Q: The target is a bacterial DUF2442 domain-containing protein: MNPRVKAVTPRDDYKLEITFTNGEVGLFDCSDLLSFGVFKEFQDIDYFKQARVENGTVVWPHEQDICPDTLYEDSQKIASPGHAERGSASDGQKARQRR

The starting nanobody, numbered sequentially along its chain, is: QLQLVETGGGLVKPGGSLRLSCVVSGFNVSWLQMAWVRQAPGKELEWVSSIKVYRGITYYEDSVKGRFTISTDNAKNTLYLQMSSLKPEDTAVYYCARHRYGASRDLALLDHWGQGTQVTVSS

Structure prediction before any mutation:
């Protein structure tokens, strides 16, 4: 199973900065959606910026959403707390500290 | 490998019922928007119904509301379309499909679909 969405920050350039439940951070570009169906409403940037997390995915007030699998597979990963150790650190609380 | 396989089509009289099944492999129906799309002979593809299992929401094209029911069995990773009160204009090849995004009606956003199953409603 792909990780689910934990947090979202919509940006002025129609990208979503997404923190996933596995700690990865991805950048999802919505700009190609603006001409399609229910997503045309995103052309109002103030409406687009009302994105929020619900049940592990991203939703908007008028019932638009984006499938969680699409959000993970199609986002460009840009940060992860444990990025250098992701394959071998399956048991680690990367944690713990900070770095 | 992603695969969607439709079954359950056939010949039925007007007013009859059929249940279509779509067995999915390679992804989980509970994480995706799934759809039924149909193509009548000589016609363009027409969106019929969609389900967002992760939201518990269903959508229907106006002409099938009250007659068709979309559902899933998550344990079997299977999508269903229960069709009742069938009419000759429901005659089509029915496809199950996956939306790339959570859009309910846009055929251009379908990224995977099955081979189709024929439904014929005839006296």
């Amino acid at each position: 199973m792909n990780p689910r969405v934990k947090a979202v920050t919509p940006r002025d350039d129609y990208k979503l900065e997404i923190t996933f439940t596995n700690g990865e951070v991805g950048l999802f570009d919505c700009s190609d959606l603006l001409s399609f169906g229910v997503f045309k409403e995103f052309q109002d940037i103030d409406y687009f910026k009302q994105a929020r997390v619900e049940n592990g995915t991203v939703v908007w007030p008028h019932e638009q959403d984006i499938c969680p699998d699409t959000l993970y597979e199609d986002s460009q990963k840009i940060a992860s707390p444990g990025h250098a150790e992701r394959g071998s650190a399956s048991d680690g609380q990367k944690a713990r500290q900070r770095r | 490998q992603l695969q969607l396989v439709e079954t359950g089509g056939g010949l039925v009289k007007p007013g009859g019922s059929l249940r279509l099944s779509c067995v999915v492999s390679g992804f989980n129906v509970s994480w995706l928007q799934m759809a039924w799309v149909r193509q009548a002979p000589g016609k363009e593809l027409e969106w019929v119904s969609s389900i967002k299992v992760y939201r518990g929401i269903t959508y229907y094209e106006d002409s099938v509301k009250g007659r068709f029911t979309i559902s899933t069995d998550n344990a079997k990773n299977t999508l269903y379309l229960q069709m009742s009160s069938l009419k000759p204009e429901d005659t089509a090849v029915y496809y199950c499909a996956r939306h790339r995004y959570g859009a309910s009606r846009d055929l251009a956003l379908l990224d995977h679909w099955g081979q189709g199953t024929q439904v014929t409603v005839s006296s």

A: All structures and binding changes here are computed predictions, not measurements.

Q: Would the nanobody's L109K mutant, in CDR3, be preferred over the starting design?

A: No, the start is predicted to bind better and remains the baseline. The binder's Leu109 rests against the target's Phe36, whereas the lysine mutant cannot be placed reliably. A charged tip is probably a poor substitute for leucine beside an aromatic ring.

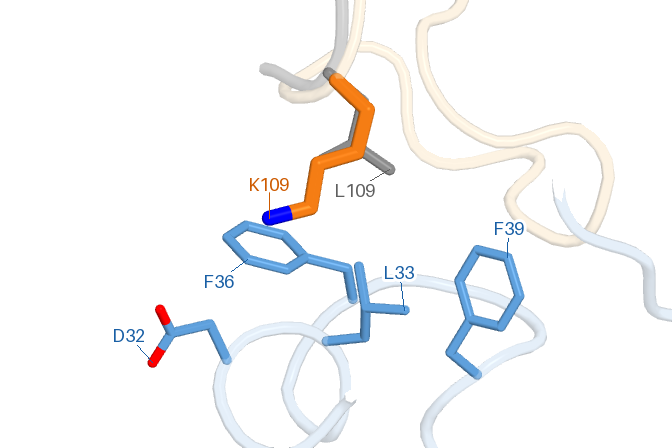
L109K laid onto the earlier pose, with the old side chain gray, the new one orange, and target residues including Phe36 and Phe39 blue. These views use one predicted model apiece and draw its polar contacts as dashes; only those that persist from model to model count as bonds in the text.

Q: In which direction do G102A and A108V, both in CDR3, push binding?

A: Downward, in the prediction, so neither is kept. The binder's Gly102 makes a backbone-to-backbone hydrogen bond with target Asp65, and its Ala108 grazes target Phe36. The mutant has no dependable pose. Added bulk may crowd the loop, but the two mutations cannot be judged separately.

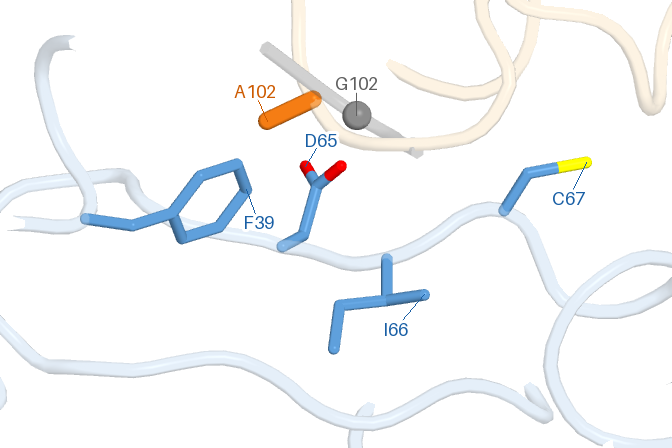
G102A with target Phe39, Asp65, Ile66 and Cys67.

Q: Will L32R, in CDR1, let the binder engage the target more strongly?

A: Yes, far more strongly as modelled, and it becomes the baseline. Leucine lay against the target's Cys67 and Asp69. Arginine keeps the Asp69 contact and adds a hydrogen bond to target Thr70 and a salt bridge to Glu73. A long, positive side chain seems well matched to this acidic helix. The binder's Trp31 and Arg55 also settle against target Asp69 and Asp65, respectively.

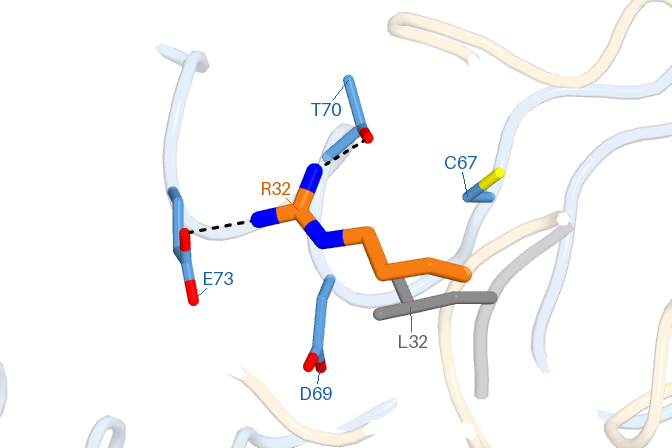
L32R with target Cys67, Asp69, Thr70 and Glu73.

Q: Could Y54W, in CDR2, cost the binder some of its grip?

A: Yes, the predicted grip loosens, so tyrosine stays. Tryptophan still meets the target's Cys67 and Pro68 and adds Thr57, but gives up tyrosine's hydrogen bond and packing with Asp65. The binder's Arg55 also loses its salt bridge to target Glu54 and its packing against Asp65. The larger ring apparently disturbs this polar network.

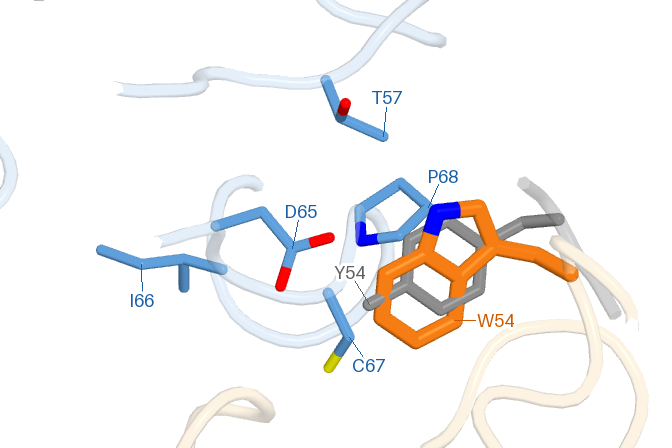
Y54W with target Thr57, Asp65, Cys67 and Pro68.

Q: Would the G102R mutant be preferred over the baseline?

A: No, the baseline is predicted to bind far better. Its Gly102 only brushes the target's Asp65 and Cys67, and with arginine no convincing complex emerges. Despite the nearby acid, this position may have little room for a side chain, or may need glycine's flexibility.

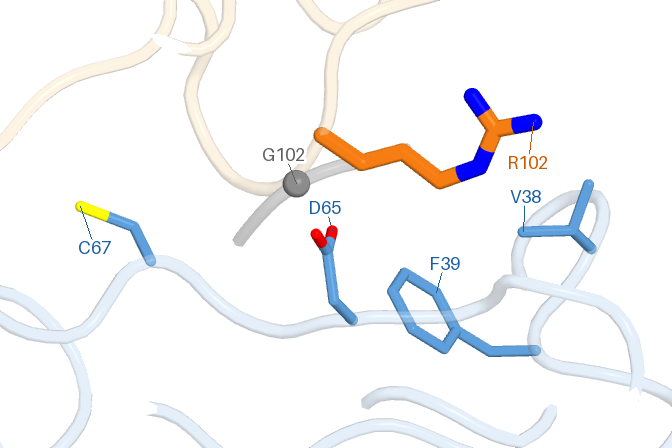
G102R with target Val38, Phe39, Asp65 and Cys67.

Q: Which way do R32S and the CDR3 mutation Y101I push binding?

A: Sharply downward, by prediction, and both are dropped. The binder's Tyr101 lies against target Phe28, Leu33, Phe39 and Thr70, with its backbone bonded to that of Cys67. The mutant's placement is uncertain, but isoleucine probably covers less of that largely hydrophobic patch, and serine cannot replace arginine's salt bridge to target Glu73. Either loss could matter.

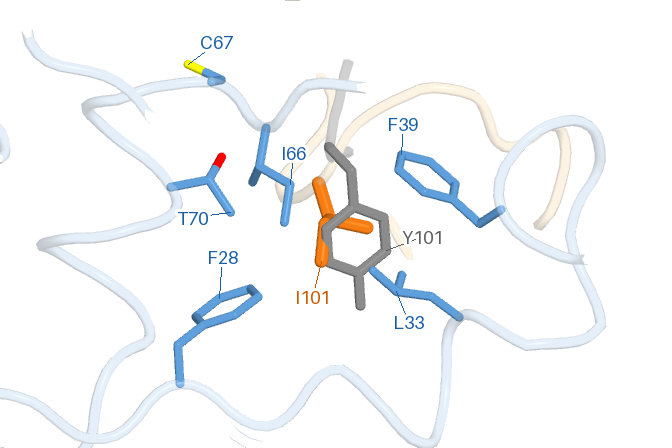
Y101I with target Phe28, Leu33, Phe39 and Thr70.

Q: Will R32D alone make the binder engage more strongly?

A: No, it is expected to bind far less strongly, so arginine stays. No reliable pose remains to inspect. Aspartate is much shorter and would bring a negative charge toward the target's Asp69 and Glu73, plausibly turning attraction into repulsion.

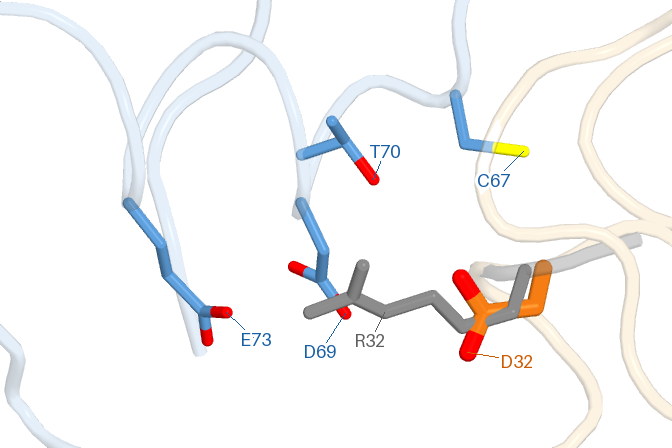
R32D with target Cys67, Asp69, Thr70 and Glu73.

Q: Could Y54Q, together with R100T in CDR3, loosen the grip?

A: Yes, the computed grip loosens greatly, and the baseline stands. There, the binder's Tyr54 hydrogen-bonds to target Asp65 and leans on Cys67 and Pro68, while binder Arg100 bonds through its backbone to target Thr70. The mutant has no trustworthy pose. Losing the aromatic ring, the positive charge or both could be responsible.

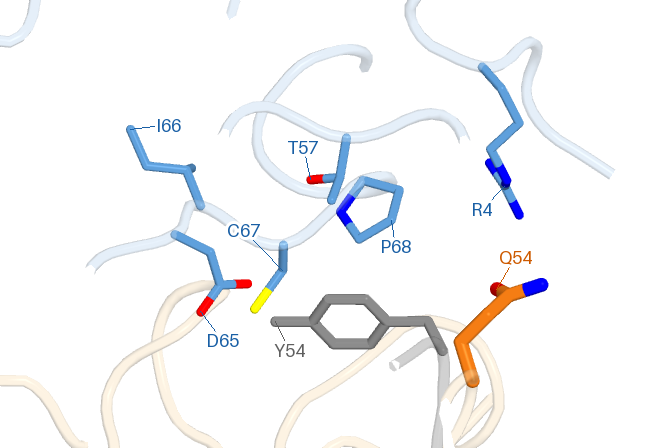
Y54Q laid onto the earlier pose, with target Thr57, Asp65, Cys67 and Pro68.

Q: Would a mutant combining Y54F and Y59F in CDR2 with Y101I and L109I be preferred?

A: No, the predictions strongly favor the baseline and leave the mutant's position unresolved. Phenylalanine lacks the hydroxyl with which binder Tyr54 probably bonds to target Asp65. The isoleucines reshape two binder side chains that both meet target Phe39, while binder Tyr59 had no consistent contact to lose. Staying hydrophobic is apparently not enough, though no single mutation can be blamed.

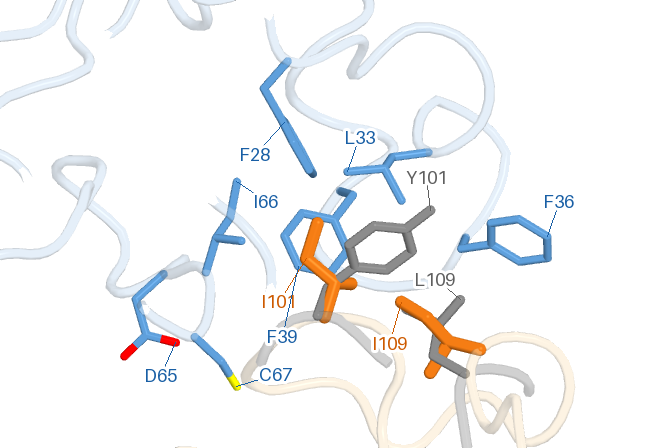
Y101I and L109I with target Phe28, Leu33, Phe36 and Phe39.

Q: In which direction do N28S, W31N and Q33A in CDR1, plus A108E, move binding?

A: Upward, as modelled, and all four enter the baseline. Binder Trp31 lay against the target's Met1, Arg4 and Asp69; asparagine keeps only Asp69 but adds a hydrogen bond to it. The binder's Ser28 now grazes that aspartate too. Like their predecessors, its Ala33 brushes target Cys67 and its Glu108 rests on target Phe36, while its Arg55 loses packing against target Asp65. The new hydrogen bond may help, but its effect is not isolated.

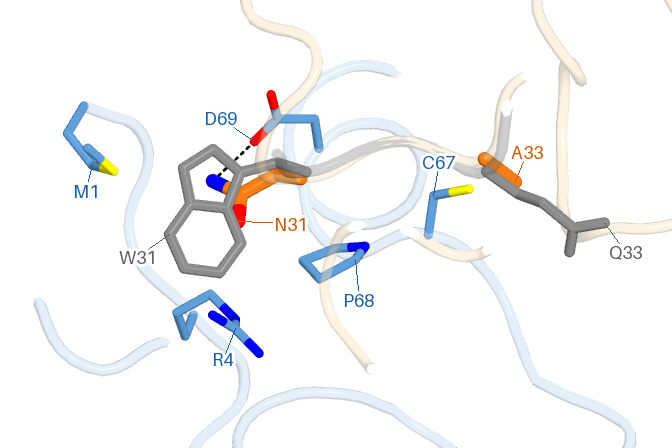
W31N and Q33A with target Met1, Arg4, Cys67 and Asp69.

Q: Will S28Y, with D106Q in CDR3, strengthen engagement?

A: No, predicted binding weakens, and neither is kept. Binder Asp106 touches target Phe36 and hydrogen-bonds to the backbone of Gly37, whereas glutamine merely rests against Gly37. Binder Tyr28 loses serine's light contact with target Asp69. These losses may outweigh a salt bridge gained between binder Arg100 and target Asp74.

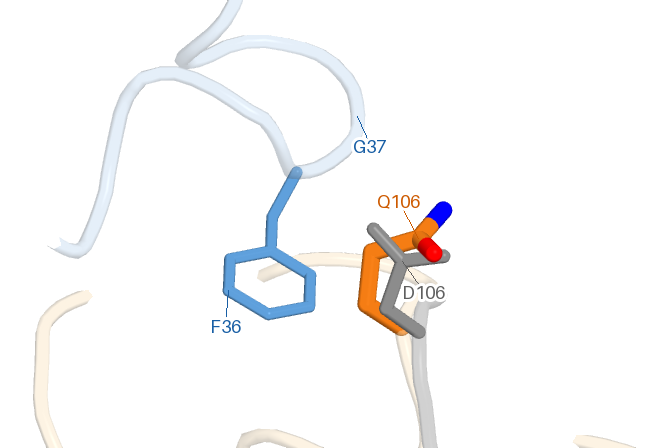
D106Q with target Phe36 and Gly37.

Q: Could N31A, with A103F in CDR3, cost some grip?

A: No, the modelled grip tightens, making this the baseline. Binder Ala31 still sits against target Asp69, and a bond between their backbones replaces asparagine's hydrogen bond. Binder Phe103 lightly touches target Val38, Phe39 and Asp65, where alanine had no lasting contact, while binder Tyr101 stops packing against target Thr70. A closer CDR1 fit or the added ring could account for the gain.

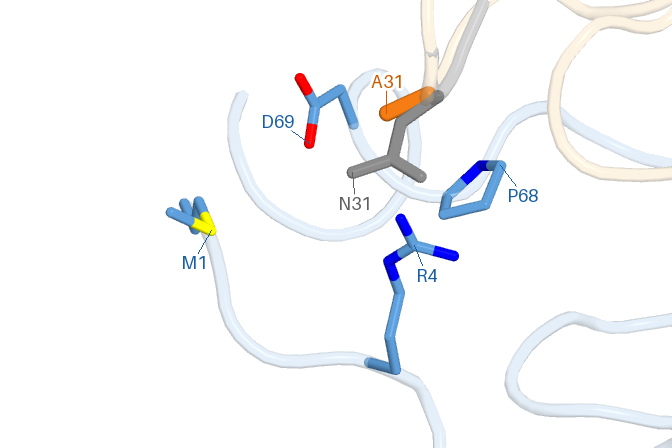
N31A with target Met1, Arg4, Pro68 and Asp69.

Q: Would R100N be preferred over that baseline?

A: No, the baseline is predicted to bind far better. Both residues make the same backbone hydrogen bond to target Thr70, so the contacts do not explain the gap. Arginine's charge may suit the acidic surroundings: it pairs with target Asp74 in some other designs, though not in this baseline.

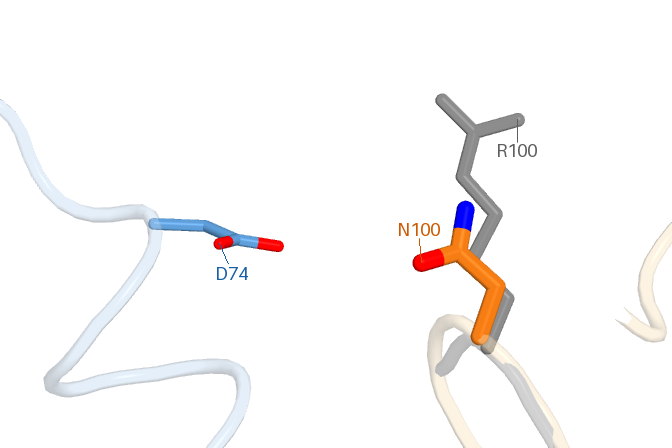
R100N with target Asp74.

Q: Where do A31N, R32Y, A33Y and F103Y together push binding?

A: Far downward, in the prediction, so none is kept. Binder Tyr32 still meets target Asp69 but lacks arginine's links to Thr70 and Glu73. Binder Tyr33 gains a hydrogen bond to target Asp65 and packing against Asp65 and Cys67, just as binder Tyr54 loses those contacts and meets target Arg4, suggesting that the rings compete. The binder's Asn31 bonds to target Asp69, and its Tyr103 keeps phenylalanine's faint contacts.

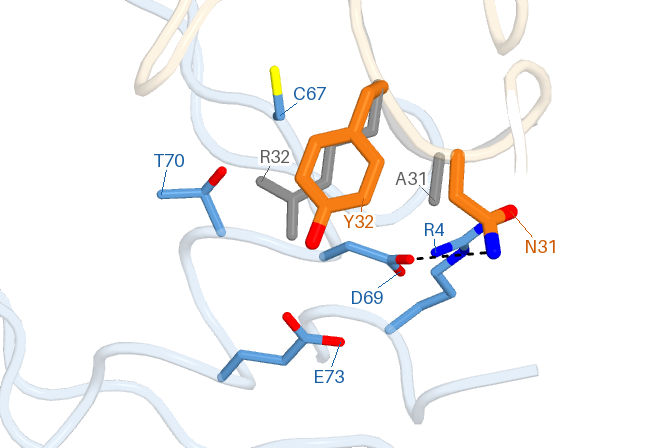
R32Y and A31N with target Arg4, Asp69, Thr70 and Glu73.

Q: Will S28T, R32K, Y54T and L109Y let the binder hold on more strongly?

A: No, far less strongly as computed, and the baseline stays. Binder Lys32 keeps the hydrogen bond to target Thr70 but, despite its charge, misses Glu73. Binder Thr54 only skims target Asn55 and Pro68, and binder Ala31 loses its backbone bond to target Asp69. The binder's Tyr109 adds hydrogen bonds to the backbone of target Phe36 and Gly37, which apparently cannot offset the losses.

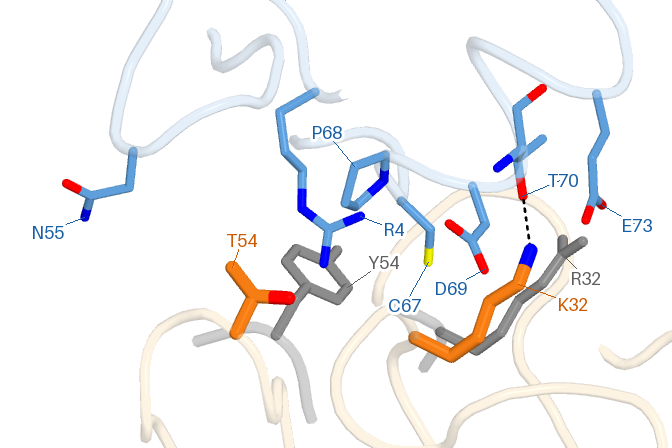
R32K and Y54T with target Asn55, Pro68, Thr70 and Glu73.

Q: Could S28T, R55S in CDR2, G102A and D106G weaken the grip?

A: Yes, the predicted grip loosens, and all are set aside. Serine forfeits binder Arg55's salt bridges to target Glu54 and Asp65, and glycine removes binder Asp106's contact with target Phe36. Binder Ala102 now presses on target Phe39, while binder Tyr101 trades the target's Phe28 and Phe39 for Asp32 and Thr70. The added methyl may displace that tyrosine, though the lost salt bridges could matter as much.

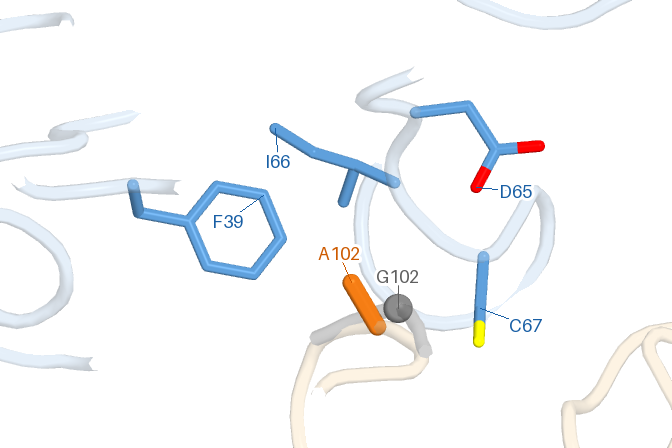
G102A with target Phe39, Asp65, Ile66 and Cys67.

Q: Would a mutant with A31N, K52N in CDR2, F103Y and L109G be preferred?

A: No, the baseline is expected to bind better. Binder Lys52 forms a salt bridge with target Asp65 and bonds to the backbone of Glu63; asparagine offers only a hydrogen bond to Asp65. Binder Gly109 loses nearly all of leucine's contact with target Phe36 and Phe39. Gains elsewhere, including a hydrogen bond from binder Asn31 to target Arg4, seem insufficient to compensate.

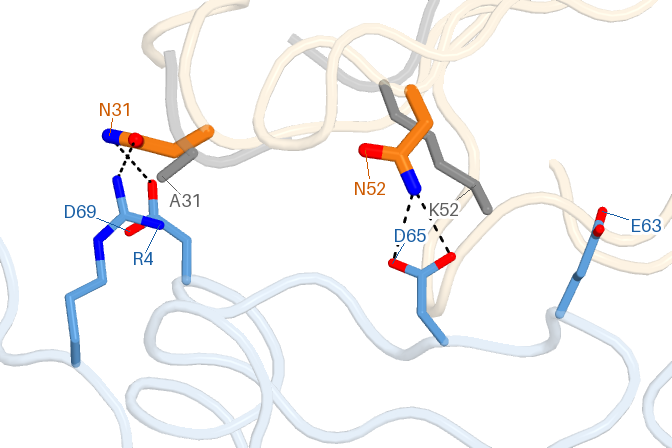
A31N and K52N with target Arg4, Glu63, Asp65 and Asp69.

Q: Which design comes out best overall?

A: The one carrying N28S, W31A, L32R, Q33A, A103F and A108E, which has a confidently modelled interface and is predicted to bind far better than the start: QLQLVETGGGLVKPGGSLRLSCVVSGFSVSARAMAWVRQAPGKELEWVSSIKVYRGITYYEDSVKGRFTISTDNAKNTLYLQMSSLKPEDTAVYYCARHRYGFSRDLELLDHWGQGTQVTVSS

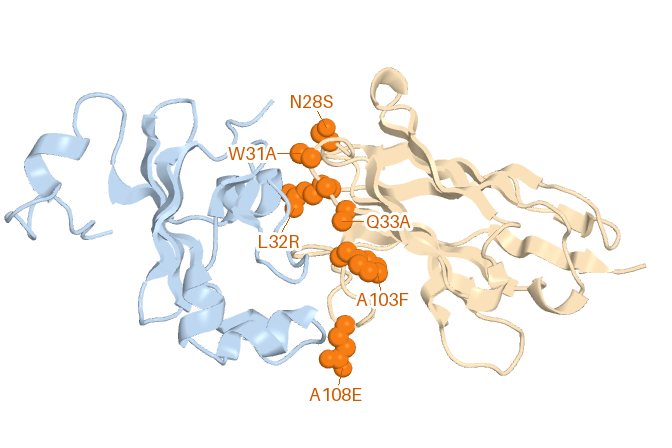
The final complex, with the target pale blue, the binder pale orange, and side chains that differ from the start as orange spheres.

Q: What does this target want from a binder?

A: The predictions favor positive side chains facing its acidic residues. The clearest case is binder Arg32, which reaches target Thr70 and Glu73. Binder Arg100 is also strongly preferred over asparagine, for less obvious reasons. The binder's Lys52 and Arg55 pair with target Asp65, and Arg55 with Glu54 too, though both are changed only alongside other positions.

They also favor the binder's Tyr101 against target Phe28, Leu33 and Phe39, its Leu109 against target Phe36 and Phe39, and its Tyr54, which combines ring packing with a hydrogen bond to target Asp65. Small residues seem to suit close approaches: glycine at binder position 102 and, less certainly, alanine at 31.

In the binder, the predictions argue against an acid at 32, tryptophan at 54, a bulky side chain at 102 and lysine at 109, and against adding contacts at the expense of those made by Arg32, Tyr54 or Tyr101.